The target is the flagellar basal body rod protein FlgB from Planctomycetaceae.

Target sequence: MSPLDAQAGLLSQLMDATAVRQQVVSHNLANLNTPGYQRLEATFEDQFQAALSGSGDVSRAAGIKAQVVTSNDGTTRADGNSVDLDRELGELQRTALMFQTYTKLLEARLGMMRRAMDSR

Starting binder: MSEKLKKKYAELNAEIEDKFDELVEEYIEELEENDDDDDDDDDEIFEKFLKEVQEIAIELILKAIKLRKL

Co-folded model of the target and the binder:
Amino acid sequence: MSPLDAQAGLLSQLMDATAVRQQVVSHNLANLNTPGYQRLEATFEDQFQAALSGSGDVSRAAGIKAQVVTSNDGTTRADGNSVDLDRELGELQRTALMFQTYTKLLEARLGMMRRAMDSR
Amino acid sequence: MSEKLKKKYAELNAEIEDKFDELVEEYIEELEENDDDDDDDDDEIFEKFLKEVQEIAIELILKAIKLRKL
Repeated sequence: MSPLDAQAGLLSQLMDATAVRQQVVSHNLANLNTPGYQRLEATFEDQFQAALSGSGDVSRAAGIKAQVVTSNDGTTRADGNSVDLDRELGELQRTALMFQTYTKLLEARLGMMRRAMDSR
Repeated sequence: MSEKLKKKYAELNAEIEDKFDELVEEYIEELEENDDDDDDDDDEIFEKFLKEVQEIAIELILKAIKLRKL
């Protein structure tokens, strides 16, 4: 497998993880008024950061996937629901921006490689 | 707050384009400077280019992750 295939796989992993987070945020929002509902979150960035820092070897990030866990850093309402609307809306915006950035990385990389191949 | 975040992502997206454009332009210039009399030089230049692509991609991914944490 070429380094270029490994890089495309890495970006695909990041986009998949970001899509999982979008689903999690949507589920939280759908349950904004469900008594007893516990907020969920997707976690993955620390794992990618640890794997990629200090090395040019993207294979260290192989197999990293978003983990969906119960959030334990928020406030629980009287009905037991721990979803905060403003927090979820902020997460939705951040997640959309991250998805756009990973898409831009993939698009820019593909365009660059076409130019490089055309010049050979 | 929302506008600042969008602006930071727009700046990162522009940096992504600039970095990859610079990388391919340097590669093309290096190919042109090393006349085609020796195909082995072209392979070495391409391998160097691939290594730089990987390093730049990782740098930009790490910047995106740091921005997400803000």

Nothing here was measured: all structures and binding effects are computational predictions.

Trial 1 made L60V+L62R+K69L in the binder's second helix. L60 had rested on target L105, L62 on target Q49 and L52, and K69 had formed a salt bridge with target D46 and a hydrogen bond with Q49. Predicted binding was greatly reduced, so the starting design remained the incumbent. V60 still reached L105, but R62 traded its packing for a hydrogen bond to the L52 backbone, and L69 could make neither polar link. Either loss may have contributed.

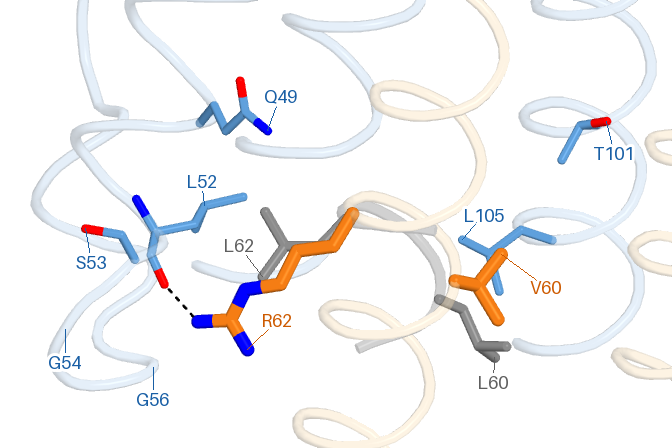
L62R and L60V near target Q49, L52 and L105, with old side chains gray, new ones orange and target residues blue. Dashes in these pictures mark polar contacts in a single prediction; the discussion ignores those that don't recur across predictions.

Trial 2 was N13R+I58L+L60M. N13, in the first helix, had hydrogen-bonded to target T101 and touched K104; I58 lay against target G56 and V58, and L60 against L105. The variant ranked far worse and was dropped. It could not be placed on the target with confidence, so there were no reliable contacts to explain why.

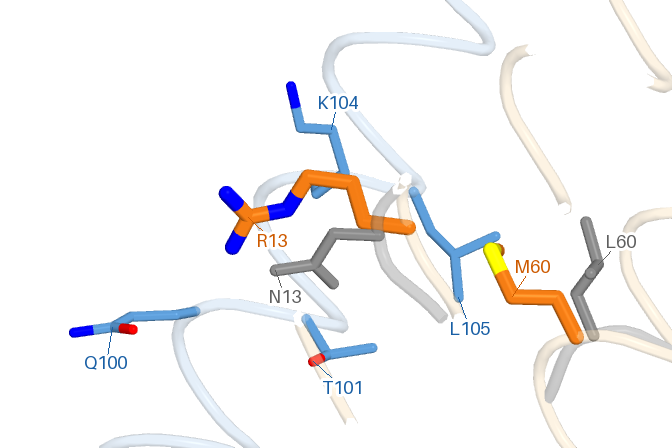
N13R and L60M, overlaid on the earlier design's pose, near target T101, K104 and L105.

Trial 3 combined Y9F+R68Y. Y9 had covered target L97 and M98. R68 had paired with target E91 and leaned on R94 and M98, close to the positive charges of R21 and R94. Predicted binding improved, and this became the incumbent. F9 added target T101, while Y68 hydrogen-bonded to R21 and E91 and packed against R21, E45, R94 and M98. A neutral ring probably relieved charge repulsion while keeping polar contacts, though the two mutations were not separated.

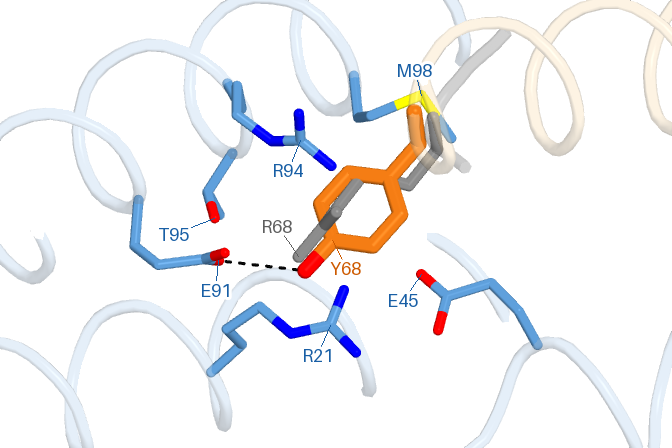
R68Y among target R21, E45, E91, R94 and M98.

Trial 4 tried I16W+Q54K. I16 had sat on target K104 and L105, while Q54 touched target Q7 and V58 and hydrogen-bonded to the G56 backbone. The result was a much poorer predicted binder. K54 kept only V58. W16 gained target A108, but binder F9 and L12 lost T101 and binder V24 lost A116, suggesting that the bulky ring may have displaced the first helix.

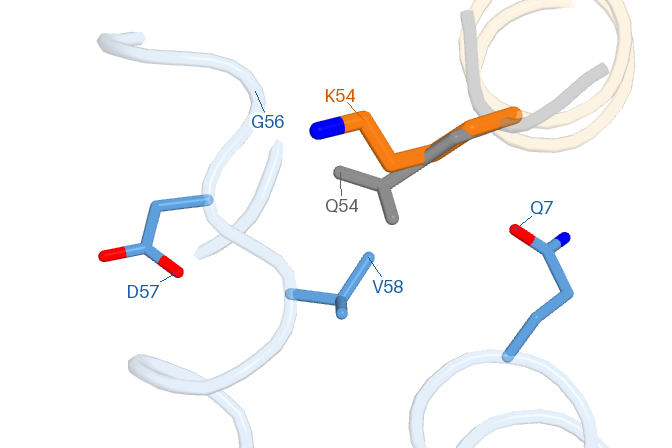
Q54K beside target Q7, G56 and V58.

Trial 5 introduced M1V+N13R+F46W. M1 had no lasting contact, N13 met target T101 and K104, and F46 lay on target M113, M117 and R120. These mutations were predicted to stabilize the complex and were carried forward. V1 reached target G90, Q93 and R94, R13 kept the T101 hydrogen bond and added Q100, and W46 covered M113, A116 and R120. The added coverage may have outweighed contacts lost by binder S2, L5 and K6. Evidently N13R could be accommodated, despite trial 2.

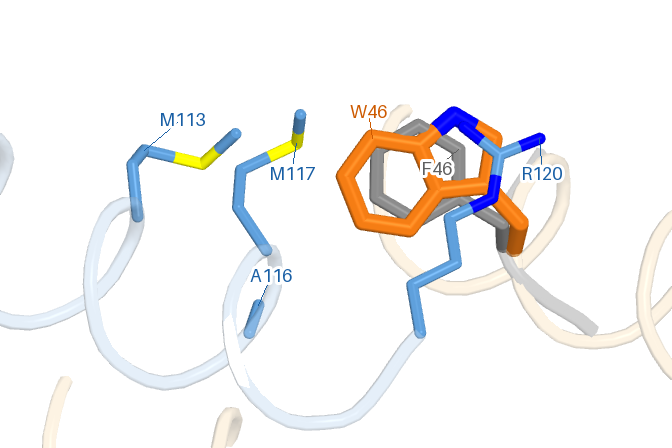
F46W beside target M113, A116, M117 and R120.

Trial 6 was W46I+L50M+L62S. W46 had spanned target M113, A116 and R120, L50 had touched target L4, and L62 target Q49. It ranked worse than the incumbent. I46 retained only R120, M50 moved from L4 to M113, and S62 made no stable contact. Shrinking two large side chains probably left too much target surface uncovered.

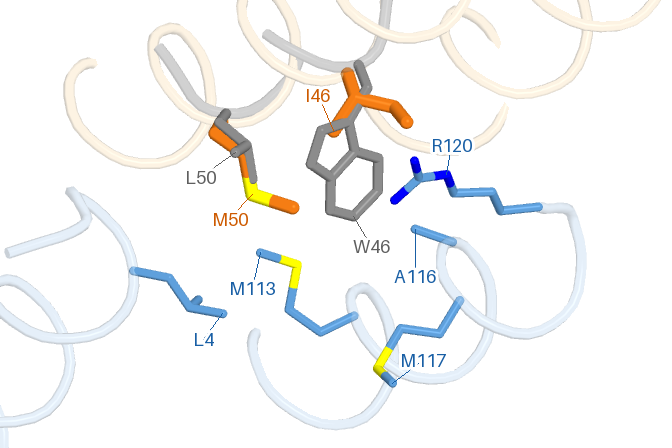
W46I and L50M near target L4, M113, A116 and R120.

Trial 7 tested L5F+F9Y+I58L. L5 had only grazed target R94, F9 lay on target L97 and M98, and I58 on target L52, G56 and V58. Predicted binding was essentially unchanged, and the incumbent stayed. F5 picked up R94, L97 and M98, Y9 exchanged M98 for a hydrogen bond to Q100, and L58 lost V58. Gains and losses may have cancelled. With N13R and I58L each tolerated elsewhere, L60M became the likeliest suspect in trial 2, although the combination could have mattered.

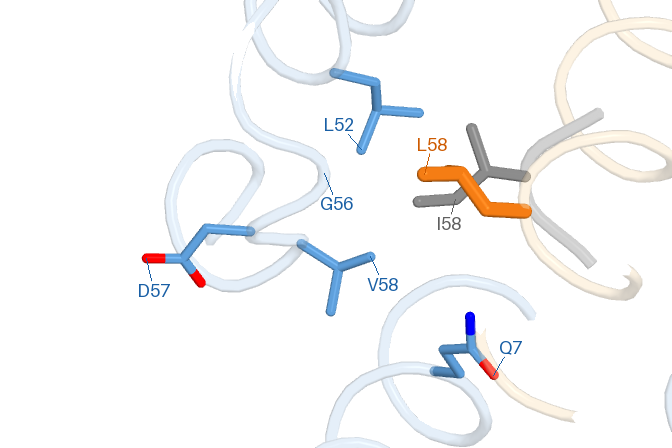
I58L near target L52, G56 and V58.

Trial 8 paired F20Y+Q54T. F20 had nestled among target L105, A108, R109 and M112, and Q54 had touched target V58 and bonded to the G56 backbone. The ranking hardly moved. Y20 kept the same partners, whereas T54 scarcely reached the target. The site apparently accepted either ring, and the G56 hydrogen bond looked dispensable.

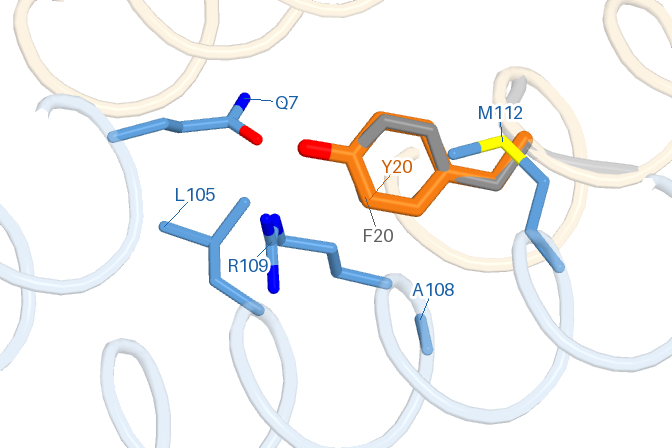
F20Y among target L105, A108, R109 and M112.

Trial 9 made F20L+I28T+I65S. F20 had occupied that same patch, I28 had brushed target S119, and I65 had rested on target E45 and Q49. The mutations were predicted to destabilize the complex strongly. L20 no longer reached L105, and T28 remained marginal. S65 hydrogen-bonded to target Y102 but lost Q49, as did binder K69. Reduced bulk at binder position 20, 65 or both was a plausible cause.

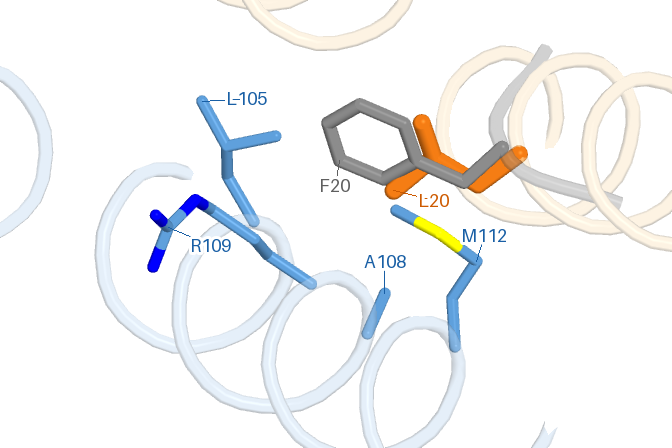
F20L beside target L105, A108, R109 and M112.

Trial 10 was F49V+L50Y+I65V. Binder F49 had covered target M112, M113 and A116, L50 had met target L4, and I65 target E45 and Q49. Again the variant ranked far worse. V49 made only glancing contact with M112, Y50 shifted to P3, and V65 kept just E45. Removing a ring from a nonpolar patch looked costly, but shortening I65 was also common to this trial and the previous one.

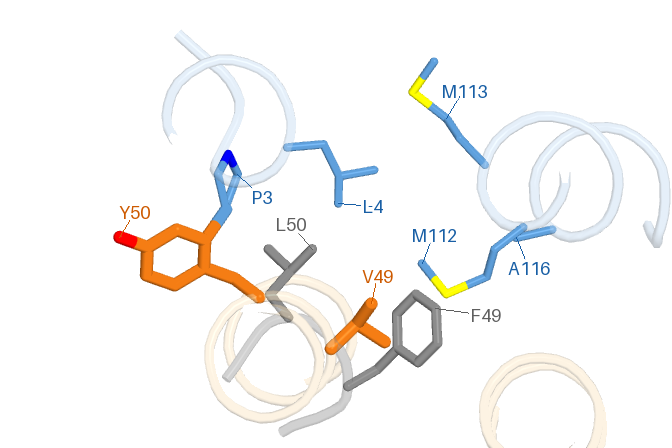
L50Y and F49V near target P3, L4, M112, M113 and A116.

Trial 11 brought V53S+A57L+I61V. V53 had touched target M112, A57 had hardly reached target L105, and I61 had lain on target L10, L11 and L14. This was a better predicted binder and took over as the incumbent. S53 kept M112, L57 extended to target Q7, L10 and L11, and V61 settled on L14 and L52. The larger residue at 57 and the smaller one at 61 may have shared this leucine-rich surface more effectively.

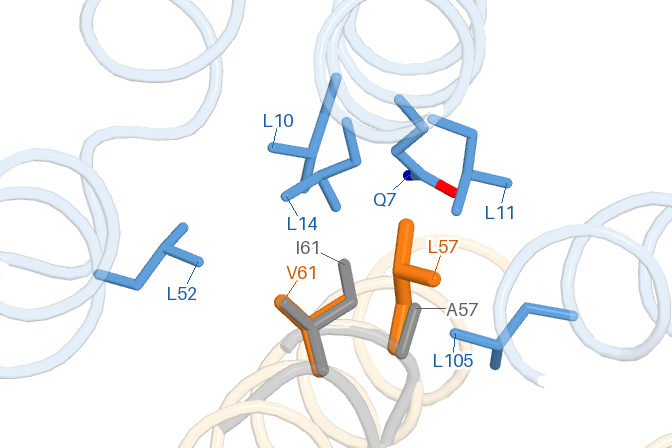
I61V and A57L near target Q7, L10, L11, L14 and L52.

Trial 12 tried F9L+L57F+I58A. F9 had covered target L97 and M98, L57 target Q7, L10 and L11, and I58 target L52, G56 and V58. Predicted binding was reduced. L9 kept its partners and F57 added V58 and R109, but A58 retained only G56, and binder Q54 lost its packing on Q7 and V58. The new ring perhaps could not make up for the space left at binder position 58.

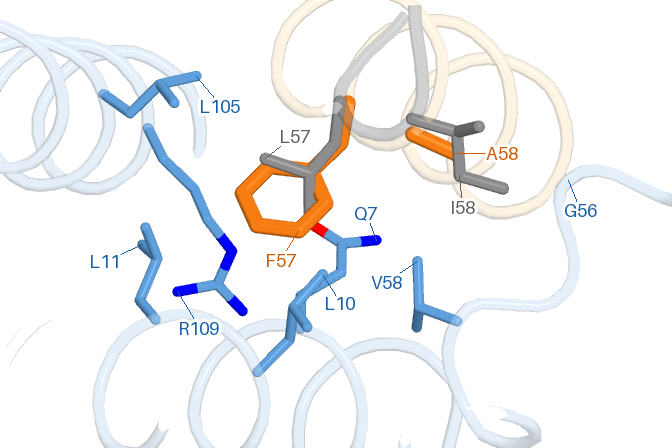
L57F and I58A near target Q7, L10, L11, G56, V58 and R109.

Trial 13 combined D43E+Q54T+V61T. D43 had no persistent partner, Q54 now hydrogen-bonded to target Q7 and touched V58, and V61 sat on target L14 and L52. The variant ranked level with the incumbent, which was retained. E43 formed a salt bridge with target R120, T54 kept the Q7 bond, and T61 kept both leucines, probably because threonine resembles valine in shape.

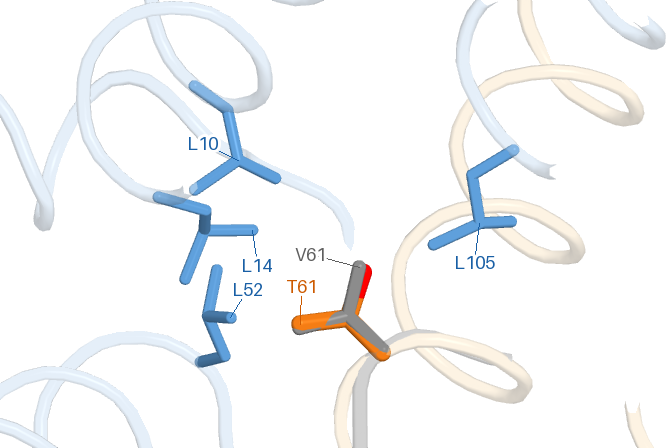
V61T beside target L14 and L52.

Trial 14 made D42K+E44K+Q54T. Neither acidic residue had held on to the target, while Q54 had contacted target Q7 and V58. There was no appreciable change in predicted binding. Both lysines stayed out of the interface, which likely explained why reversing the charges mattered so little. T54 again bonded to Q7.

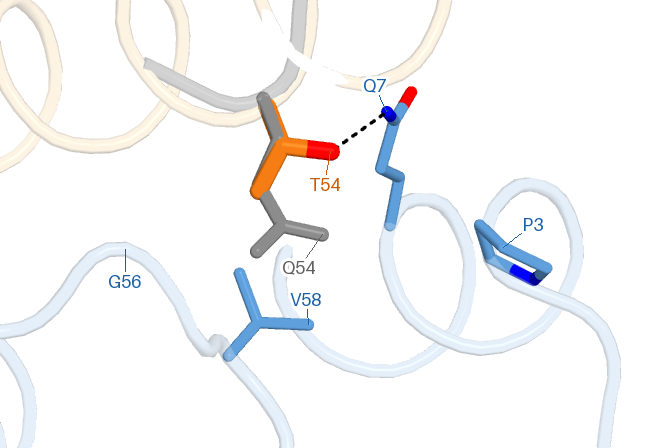
Q54T near target Q7, G56 and V58.

Trial 15 was V24L+D43E. V24 had lain against target M112, R115 and A116, and D43 had been unpaired. The two designs ranked about equally. L24 touched the same residues, E43 reached target R120, and binder S53 lost M112. The salt bridge brought no net gain, perhaps because exposed ion pairs compete with water.

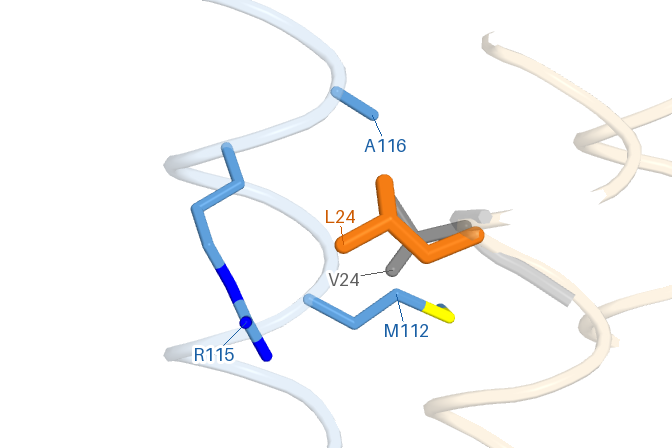
V24L against target M112, R115 and A116.

Trial 16 tested V24L+D43E+K66E, adding to the previous pair a change at K66, which had no regular target contact. Predicted binding stayed about where the incumbent's was. L24 and E43 behaved as before, E66 only skimmed target Q49, and binder D21 lost its salt bridge with target R115. These peripheral charges seemed to count for little.

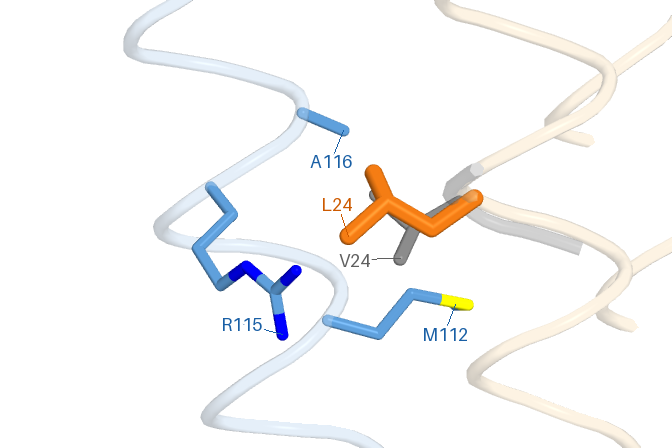
V24L near target M112, R115 and A116.

Trial 17 combined F20Y+L50I+Q54T. F20 had sat among target L105, A108, R109 and M112, L50 on target L4, and Q54 on target Q7 and V58. It ranked neither better nor worse. Y20 preserved the ring's contacts, I50 touched P3 as well as L4, and T54 bonded to Q7. The main packing survived, which probably explained the tie.

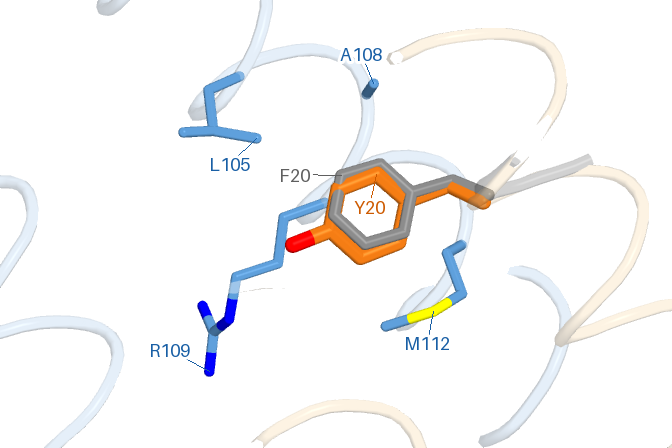
F20Y beside target L105, A108, R109 and M112.

The best design overall came from trial 11 and carried M1V+Y9F+N13R+F46W+V53S+A57L+I61V+R68Y. It ranked far better than the start, with a confidently predicted interface.

Final binder: VSEKLKKKFAELRAEIEDKFDELVEEYIEELEENDDDDDDDDDEIWEKFLKESQEILIELVLKAIKLYKL

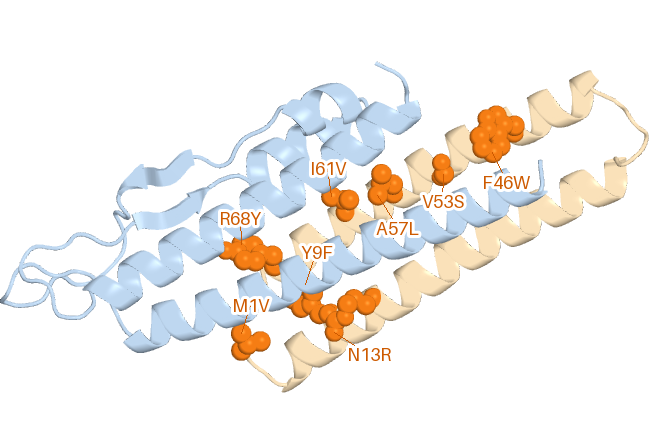
The final complex, with the target pale blue, the binder pale orange and side chains that differ from the start as orange spheres.

The predictions favored broad, mostly nonpolar coverage of the target helix from L97 to A116. On the binder, that meant rings at 9, 46 and 49, phenylalanine or tyrosine at 20, and aliphatic residues at 16, 24 and 60. Against the target's L10, L11, L14 and L52, they favored leucine at 57, isoleucine or leucine at 58, and a small branched residue at 61. Near target R21, E91 and R94, the preferred designs had a neutral tyrosine at 68, and near Q100 and T101 an arginine at 13.

Designs fared worse when they shrank binder residues 20, 46, 49, 58 or 65, replaced L60, L62 or K69, or carried I16W+Q54K. These changes all came in groups, so individual blame remained an inference. Threonine at 54 was tolerated, and changing charges at 42, 44 or 66 or adding a salt bridge to target R120 offered no predicted benefit.